# Side-chain changes in a minibinder against ribosomal protein bL9

The starting design was an 88-residue helical minibinder, modelled with its second helix lying along a helix of bacterial large ribosomal subunit protein bL9.

Target sequence: MKIILLKDVEKLGKKGEIKEVADGYARNFLIPNKKAILATKNEIIKLEEQKEIKAQQAEQELSKYQQIATQLDGLELEILAKVGEEEKLFGTVTANQIVEKLKEQGIEVQKNQIKLKDPIKELGEYEINIEFPHNLEANIKVIVVKEEKGKAKHEEN

Starting binder: SNEYSEEYAKEYNIVKSELNKINKIFDKIIEKIKNKIEELRKKDPKSLESIKLRKLYYKLLYAVAMIQFKIASPHRKRMRELKELMRQ

A model of the two together, with the target as the first chain:
């Protein structure tokens, strides 16, 4: 009897696999316990259609993230920060601030995609890794510079 | 400044050349698969053969895109570095 596995079954196969099994094993164990269904022509077609849709979606998602990674390639971000003693920041530069700066440039990334182990506490240049699905990544340069006091900021954009 | 611009153009042309080589390798097989998919769609679009061939097509596009991105990546990194040097 051909069956489609609905769940992983130890020593038989993984969810979504088609297996030939003994009729009694299918009728008395797999099917009653909702671990498998009969692999009819229509159910096999439905399964393969789902795999096609999933493959199409994966290709489209890859294209999207490759475009985003290309936009990030070579990007420099300046972040103005106030400093205290020894060039240490009064606060920190966080992944959220990097997300907001990228959004200002029309690039959407999620906070969890930015690989910043510890918030930035000092002035300087930092290479920040951004990781996407499909083992894609990009690197940006974040430049934390001192905000000048006593000069008027440009408030018009 | 002129040396950085020349190196940038060299890296750009390497990427363009390498991606064109990959396209030449895969374009004919991709086109053959597309043509077979269209033939099957006209006769029996819900056949198992048609569905499996469309799945193969998307998996092939995925694989080619991954290969092209991996090949271009080190050159794009160098181009990024050169662009920053030209700003100085």
């Amino acid at each position: 009897m051909k069956i489609i596995l609905l769940k992983d079954v130890e020593k038989l196969g993984k969810k979504g696999e088609i297996k030939e099994v003994a009729d009694g094993y299918a009728r008395n164990f797999l099917i009653p316990n909702k671990k498998a269904i009969l692999a009819t022509k229509n159910e096999i077609i439905k399964l393969e259609e789902q795999k096609e849709i999933k493959a199409q979606q994966a290709e489209q998602e890859l294209s999207k993230y490759q475009q985003i990674a290309t936009q990030l390639d070579g990007l420099e971000l300046e972040i103005l920060a106030k400093v205290g003693e020894e060039e240490k920041l009064f606060g920190t530069v966080t992944a959220n601030q990097i997300v907001e700066k990228l959004k200002e440039q029309g690039i959407e990334v999620q906070k969890n995609q930015i690989k910043l182990k510890d918030p930035i506490k000092e002035l300087g240049e930092y290479e920040i890794n951004i990781e996407f699905p499909h083992n894609l990544e990009a690197n940006i340069k974040v430049i934390v510079v001192k905000e000048e006091k006593g000069k008027a900021k440009h408030e018009e954009n | 400044s002129n040396e950085y611009s020349e190196e940038y153009a060299k890296e750009y042309n390497i990427v363009k050349s390498e991606l064109n080589k990959i396209n030449k390798i895969f374009d004919k097989i991709i086109e053959k698969i597309k043509n077979k998919i269209e033939e099957l769609r006209k006769k029996d679009p819900k056949s198992l053969e048609s569905i499996k061939l469309r799945k193969l097509y998307y998996k092939l596009l995925y694989a080619v895109a991954m290969i092209q991105f991996k090949i271009a990546s080190p050159h794009r990194k160098r181009m990024r570095e050169l662009k920053e040097l030209m700003r100085q």

At one end, binder Leu48, Ile51, Lys52, Arg54 and Lys55 covered an acidic stretch around target Glu48, Glu49 and Glu52. In the middle, binder Tyr58, Leu61, Tyr62, Met66 and Phe69 followed the target helix, reaching across to target His134 and Leu136. At the far end, binder Arg80 and Glu84 lay by target Asp73 and Glu76.

The structures were all predicted, and every effect came from comparing computed interfaces rather than from measurement. Each mutant was a change to the parent sequence, meaning the best binder up to that point.

## Tyrosine 62 to alanine, lysine 77 to histidine, arginine 80 to glutamate

Introducing these three changes was predicted to lower binding sharply. The mutant could not be placed reliably on the target. Tyr62 had rested against target Ala58, Glu59 and Leu62 and hydrogen-bonded to His134, which alanine is too small to do. Arg80 had lain against target Asp73 and Gly74, where glutamate might be repelled, while Lys77 had only grazed Asp73. The blame could not be apportioned.

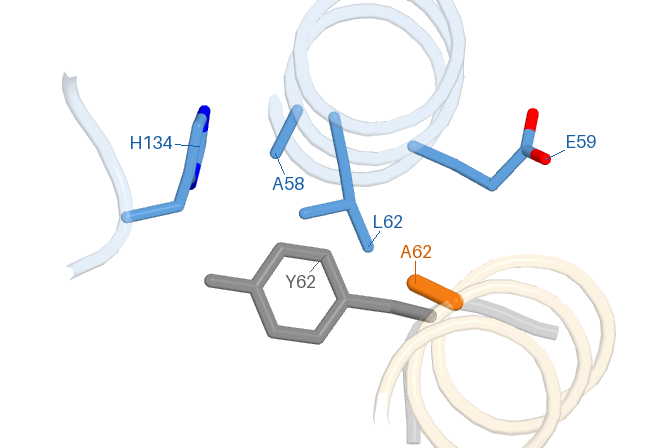
Tyrosine 62 to alanine, superimposed near target Ala58, Glu59, Leu62 and His134, with the old side chain gray, the new one orange and target residues blue. Dashes in these pictures mark polar contacts in a single prediction; only those that persist from model to model count as bonds in the text.

## Tyrosine 58 to phenylalanine

With phenylalanine at 58, the modelled binder appeared to bind far less tightly, and its position became uncertain. Tyr58 had lain over target Glu52, Ala55 and Gln56. Its hydroxyl may suit those partly polar surroundings, but it made no hydrogen bond to the target in the starting model, so the size of the loss was hard to explain.

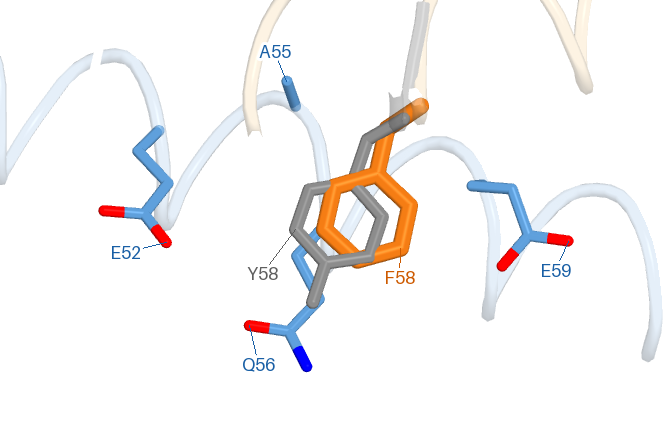
Tyrosine 58 to phenylalanine, superimposed beside target Glu52, Ala55, Gln56 and Glu59.

## Leucine 61 to isoleucine

When isoleucine replaced Leu61, what we saw was much looser predicted binding. Leucine had leaned on target Glu59, whereas the mutant had no dependable binding mode. Isoleucine branches closer to the backbone and may sit less comfortably in this helix, though so modest a contact hardly accounted for the result.

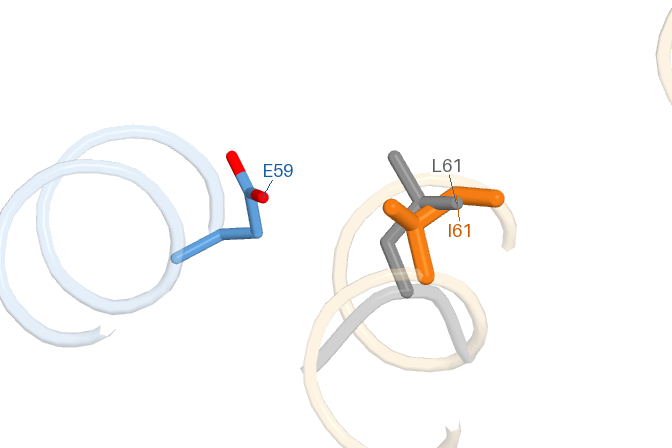
Leucine 61 to isoleucine, superimposed next to target Glu59.

## Isoleucine 51 to aspartate, arginine 54 to alanine, leucine 61 to isoleucine

The binder bearing these changes was predicted to engage the target far less tightly than the parent sequence did. Again no trustworthy complex emerged. Aspartate put a negative charge where Ile51 had touched target Glu48 and Glu49, and alanine removed Arg54's salt bridge to target Glu52. Both looked unfavorable, but Ile61 alone had already caused a large loss.

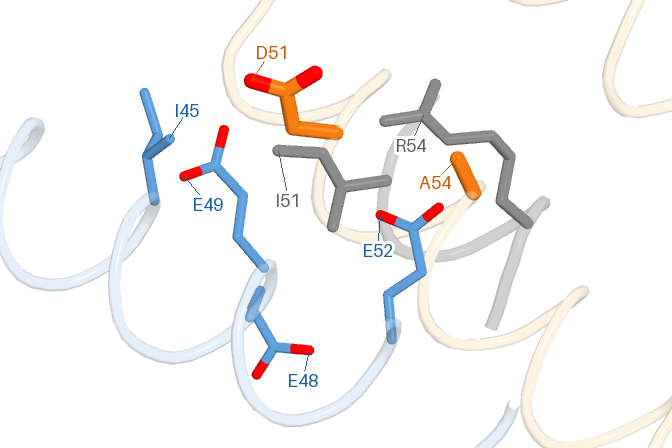
Isoleucine 51 to aspartate and arginine 54 to alanine, superimposed by target Glu48, Glu49 and Glu52.

## Glutamate 84 to aspartate

Shortening Glu84 to aspartate was predicted to lower binding greatly. Glu84 had touched target Glu76 despite their like charges, and aspartate kept no consistent contact. Elsewhere, binder Phe69 left target Gln66 and Ala69, while binder Ala65 met target Leu62. The longer side chain may have helped seat the helix.

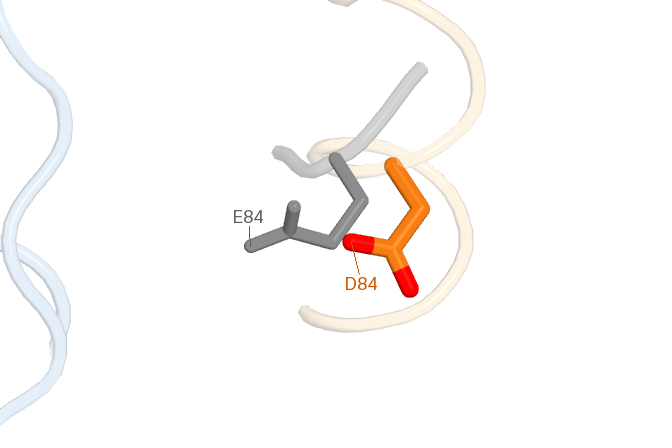
Glutamate 84 to aspartate, with the two binders superimposed and no target residue close enough to draw.

## Isoleucine 51 to glycine, tyrosine 58 to valine, glutamate 84 to alanine

With these three smaller residues, the binder appeared to bind much less tightly in the prediction. Its placement was unreliable. The changes stripped away side-chain surface that had met target Glu48 and Glu49, the Glu52 to Gln56 stretch, and Glu76, respectively. Glycine also tends to destabilize helices, so several causes were plausible.

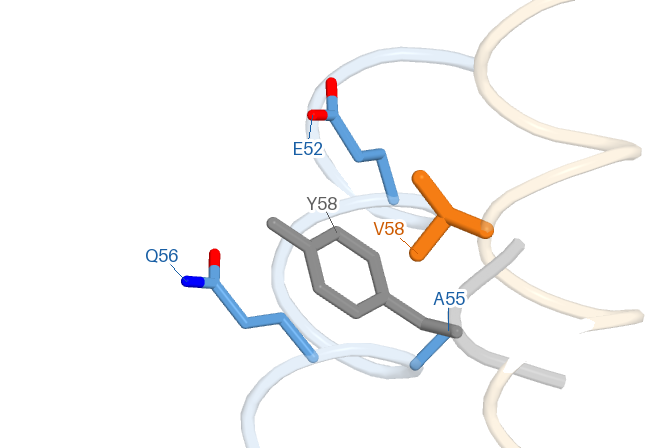
Tyrosine 58 to valine, superimposed over target Glu52, Ala55 and Gln56.

## Lysine 77 to glutamine

On introducing glutamine at 77, we saw far looser computed binding. The model no longer settled on a credible arrangement, although Lys77 had merely brushed target Asp73. Positive charge may help near this acidic surface, which would fit the earlier histidine mutant too, but direct contacts did not explain it.

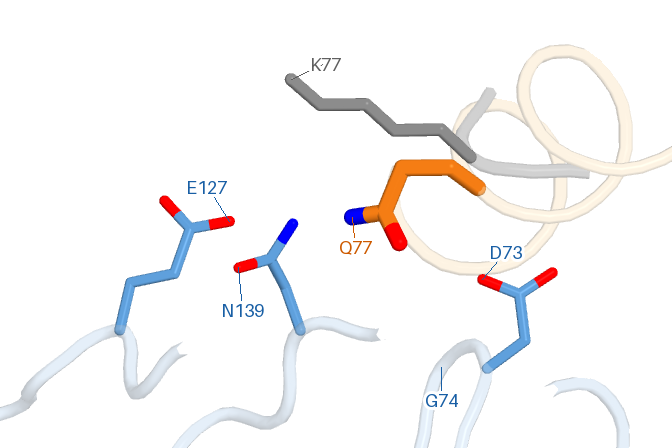
Lysine 77 to glutamine, superimposed near target Asp73, Gly74, Glu127 and Asn139.

## Glutamate 84 to serine

The binder bearing Ser84 was predicted to engage the target less tightly than the parent sequence did. Serine lost the contact with target Glu76, and binder Arg80 moved from target Asp73 to Asn139. Removing the charge repulsion brought no net benefit. Since aspartate and alanine were also shorter than glutamate, reach seemed the likelier requirement.

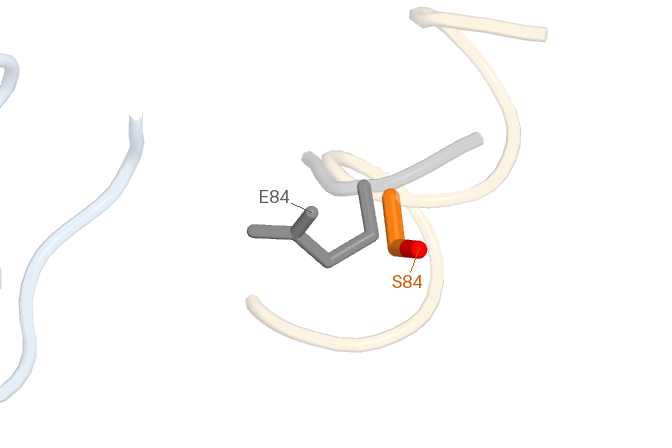
Glutamate 84 to serine, with the two binders superimposed and no target residue within drawing range.

## Lysine 55 to isoleucine

Introducing isoleucine at 55 was predicted to raise binding. Lysine's salt bridge to target Glu48 disappeared, but isoleucine nestled against Glu48, Lys51 and Glu52. Those long side chains have hydrocarbon stems, and covering them was probably worth more than an exposed ion pair. Farther along, binder Glu84 gained a salt bridge to target Lys141, though it also approached the like-charged Glu125. This mutant became the parent sequence.

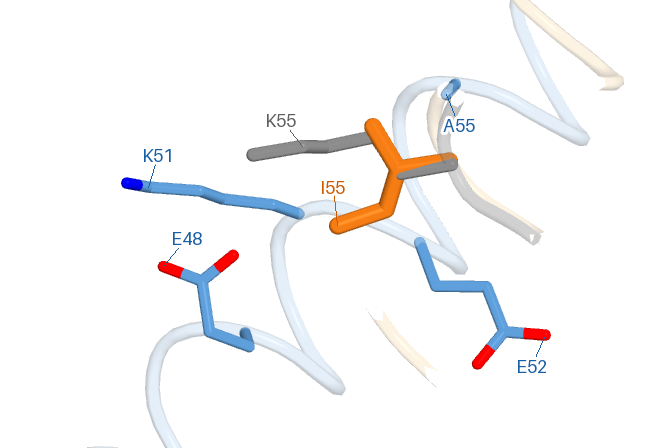
Lysine 55 to isoleucine among target Glu48, Lys51, Glu52 and Ala55.

## Alanine 65 to isoleucine, phenylalanine 69 to histidine, serine 73 to arginine

With these changes, the binder appeared to bind the target more tightly in the model. Ala65 had touched target Leu62, and the larger isoleucine covered Gln66 as well. Phe69 had lain against target Leu136 and Glu137; histidine kept Leu136 and hydrogen-bonded to the Glu137 backbone.

Ser73 had made no lasting contact, whereas arginine formed salt bridges with target Asp73 and Glu137 and hydrogen bonds to Asn139 and the Glu137 backbone. Its length and positive charge seemed well matched to that acidic site. Elsewhere, binder Arg41 paired with target Glu52, Tyr58 hydrogen-bonded to target Gln56, and Met66 reached target Leu136. The three changes shared the credit and were all carried into the new parent sequence.

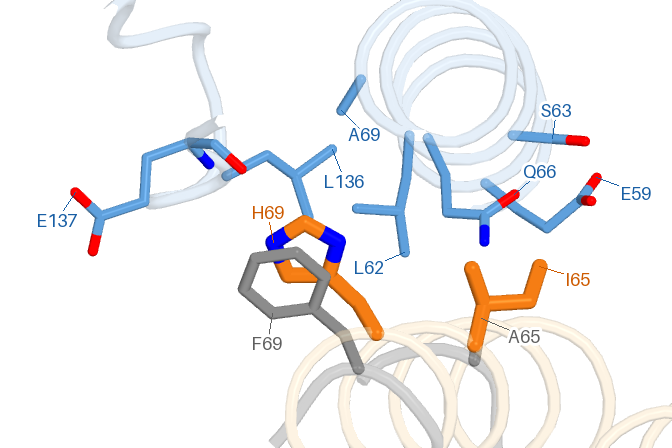
Phenylalanine 69 to histidine and alanine 65 to isoleucine, near target Leu62, Gln66, Leu136 and Glu137.

## Histidine 69 to phenylalanine

When phenylalanine was restored at 69, what we saw was essentially steady predicted binding. The ring touched target Gln66 and Leu136 but lacked histidine's hydrogen bond, and binder Arg73 lost its links to target Asp73 and the Glu137 backbone. Histidine was thus apparently dispensable, pointing to Ile65, Arg73 or both for the preceding gain. The parent sequence kept His69.

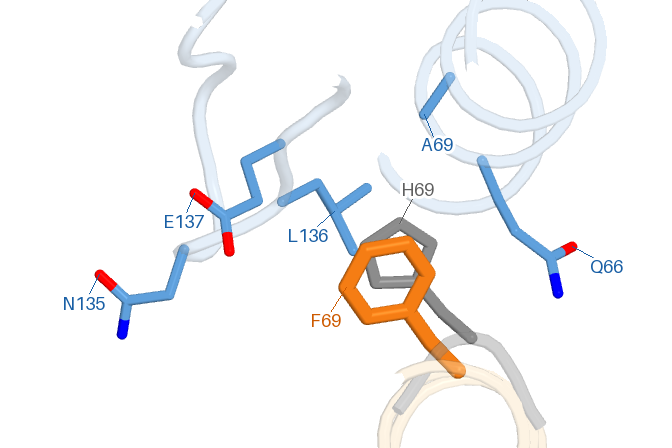
Histidine 69 to phenylalanine beside target Gln66, Leu136 and Glu137.

## Arginine 41 to tyrosine, histidine 69 to tyrosine, arginine 87 to leucine

The binder bearing these changes was predicted to engage the target about as tightly as the parent sequence did. Tyr69 reproduced histidine's contacts with target Leu136 and the Glu137 backbone. The salt bridges from Arg41, in the first helix, to target Glu52 and from Arg87 to target Glu76 vanished, with Tyr41 making no stable contact and Leu87 just skimming target Lys141. These outlying bridges seemed expendable, although small gains, such as binder Ile65 meeting target Ser63, could have offset them. Nothing was carried forward.

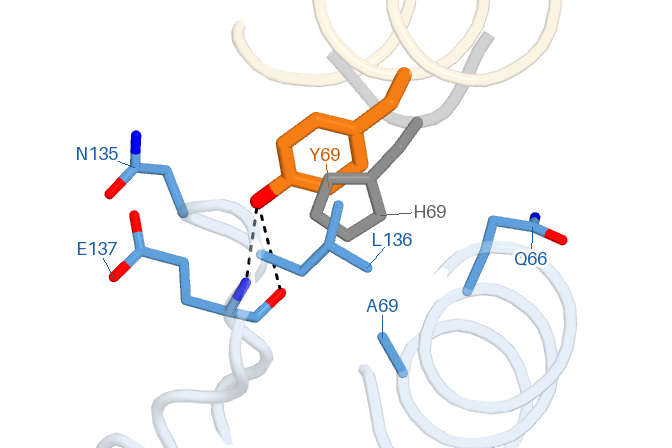
Histidine 69 to tyrosine near target Gln66, Leu136 and Glu137.

## Lysine 52 to tyrosine, leucine 61 to asparagine, arginine 73 to tyrosine

Introducing this combination was predicted to lower binding. Tyr52 still touched target Glu48, and Asn61 still touched target Glu59. Tyr73 hydrogen-bonded to target Glu137 and Asn139 but could not replace arginine's salt bridges, and binder Tyr58 lost its bond to target Gln56. The missing charge at 73 was a reasonable suspect, but position 61 had also been sensitive.

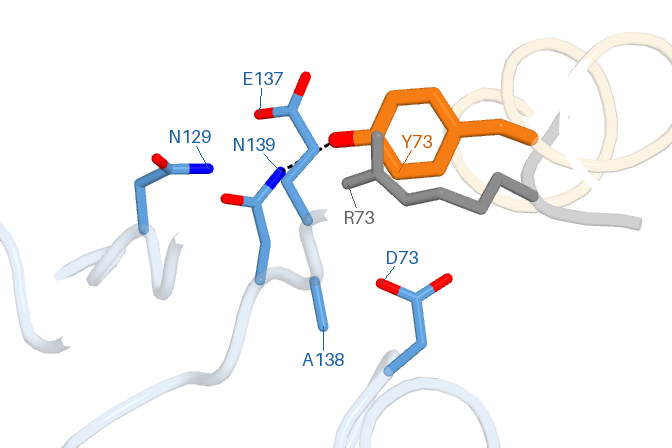
Arginine 73 to tyrosine by target Asp73, Glu137 and Asn139.

## Lysine 46 to leucine, leucine 48 to asparagine, arginine 87 to leucine

With these changes, the modelled binder appeared to bind far less tightly. Leu48 had sat against target Ile44, Ile45 and Glu48, whereas polar asparagine scarcely reached Glu48. Leucine at loop position 46 gave up a salt bridge to target Glu49, and binder Ile51 and Lys52 also lost contacts. Leu87 dropped the bridge to target Glu76, but that had been tolerated before, so the damage probably came from 46, 48 or both.

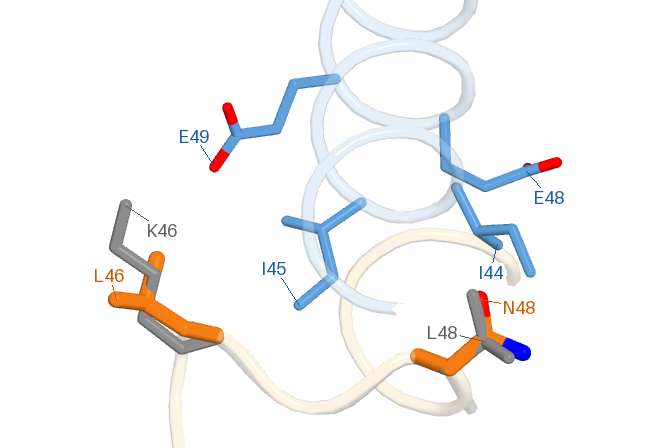
Leucine 48 to asparagine and lysine 46 to leucine, facing target Ile44, Ile45, Glu48 and Glu49.

## Methionine 66 to leucine

On introducing leucine at 66, we saw computed binding hold roughly steady. Methionine had spanned target Leu62 and Leu136, while leucine touched only Leu62. Hydrophobic contact there was apparently enough. The parent sequence retained Met66.

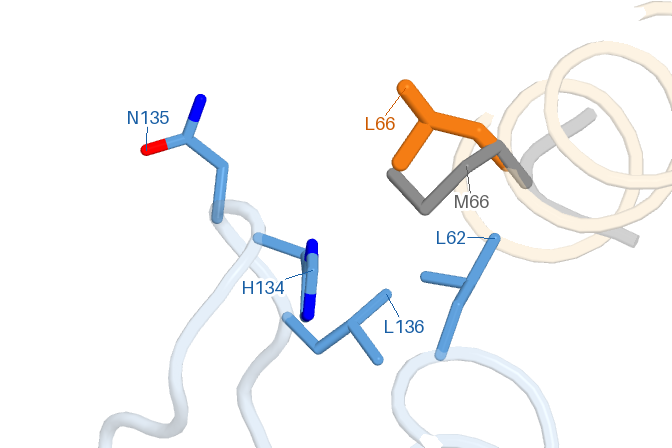
Methionine 66 to leucine near target Leu62, His134 and Leu136.

## The resulting design and what bL9 asks of a binder

The best design carried lysine 55 to isoleucine, alanine 65 to isoleucine, phenylalanine 69 to histidine and serine 73 to arginine. Its interface was modelled with confidence, and it was predicted to bind far better than the starting design.

Final binder: SNEYSEEYAKEYNIVKSELNKINKIFDKIIEKIKNKIEELRKKDPKSLESIKLRILYYKLLYAVIMIQHKIARPHRKRMRELKELMRQ

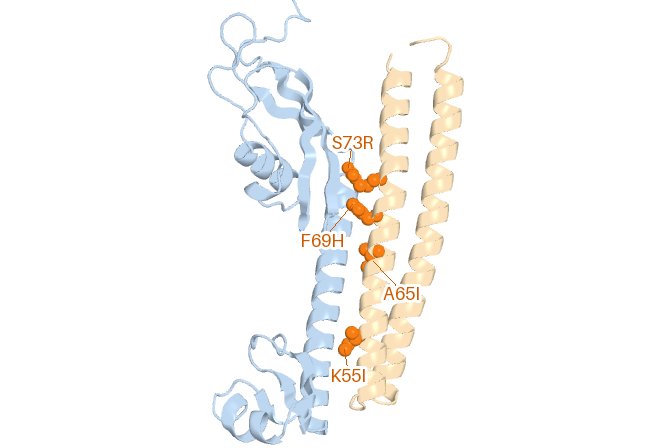
The final complex, with the target pale blue, the binder pale orange and side chains that differ from the start as orange spheres.

The predictions favored a helix with a largely hydrophobic and aromatic face, supported by charged residues. On the binder, that meant isoleucine at 55 against the stems of target Lys51 and Glu52, tyrosine at 58, and leucine at 61. Evidence from combined changes also supported Leu48 on the target's isoleucines, Tyr62 by target His134, Ile65 over target Leu62, and Arg73 between target Asp73 and Glu137. Position 69 accepted any of the aromatic rings tried, and 66 took methionine or leucine.

The models argued against shortening binder Glu84, neutralizing Lys77, or assuming that conservative changes at 58 and 61 were safe. Less directly, they discouraged placing acidic residues opposite the target's acidic patches. Salt bridges were best judged individually, since those from binder positions 41, 55 and 87 could be given up without a net predicted cost.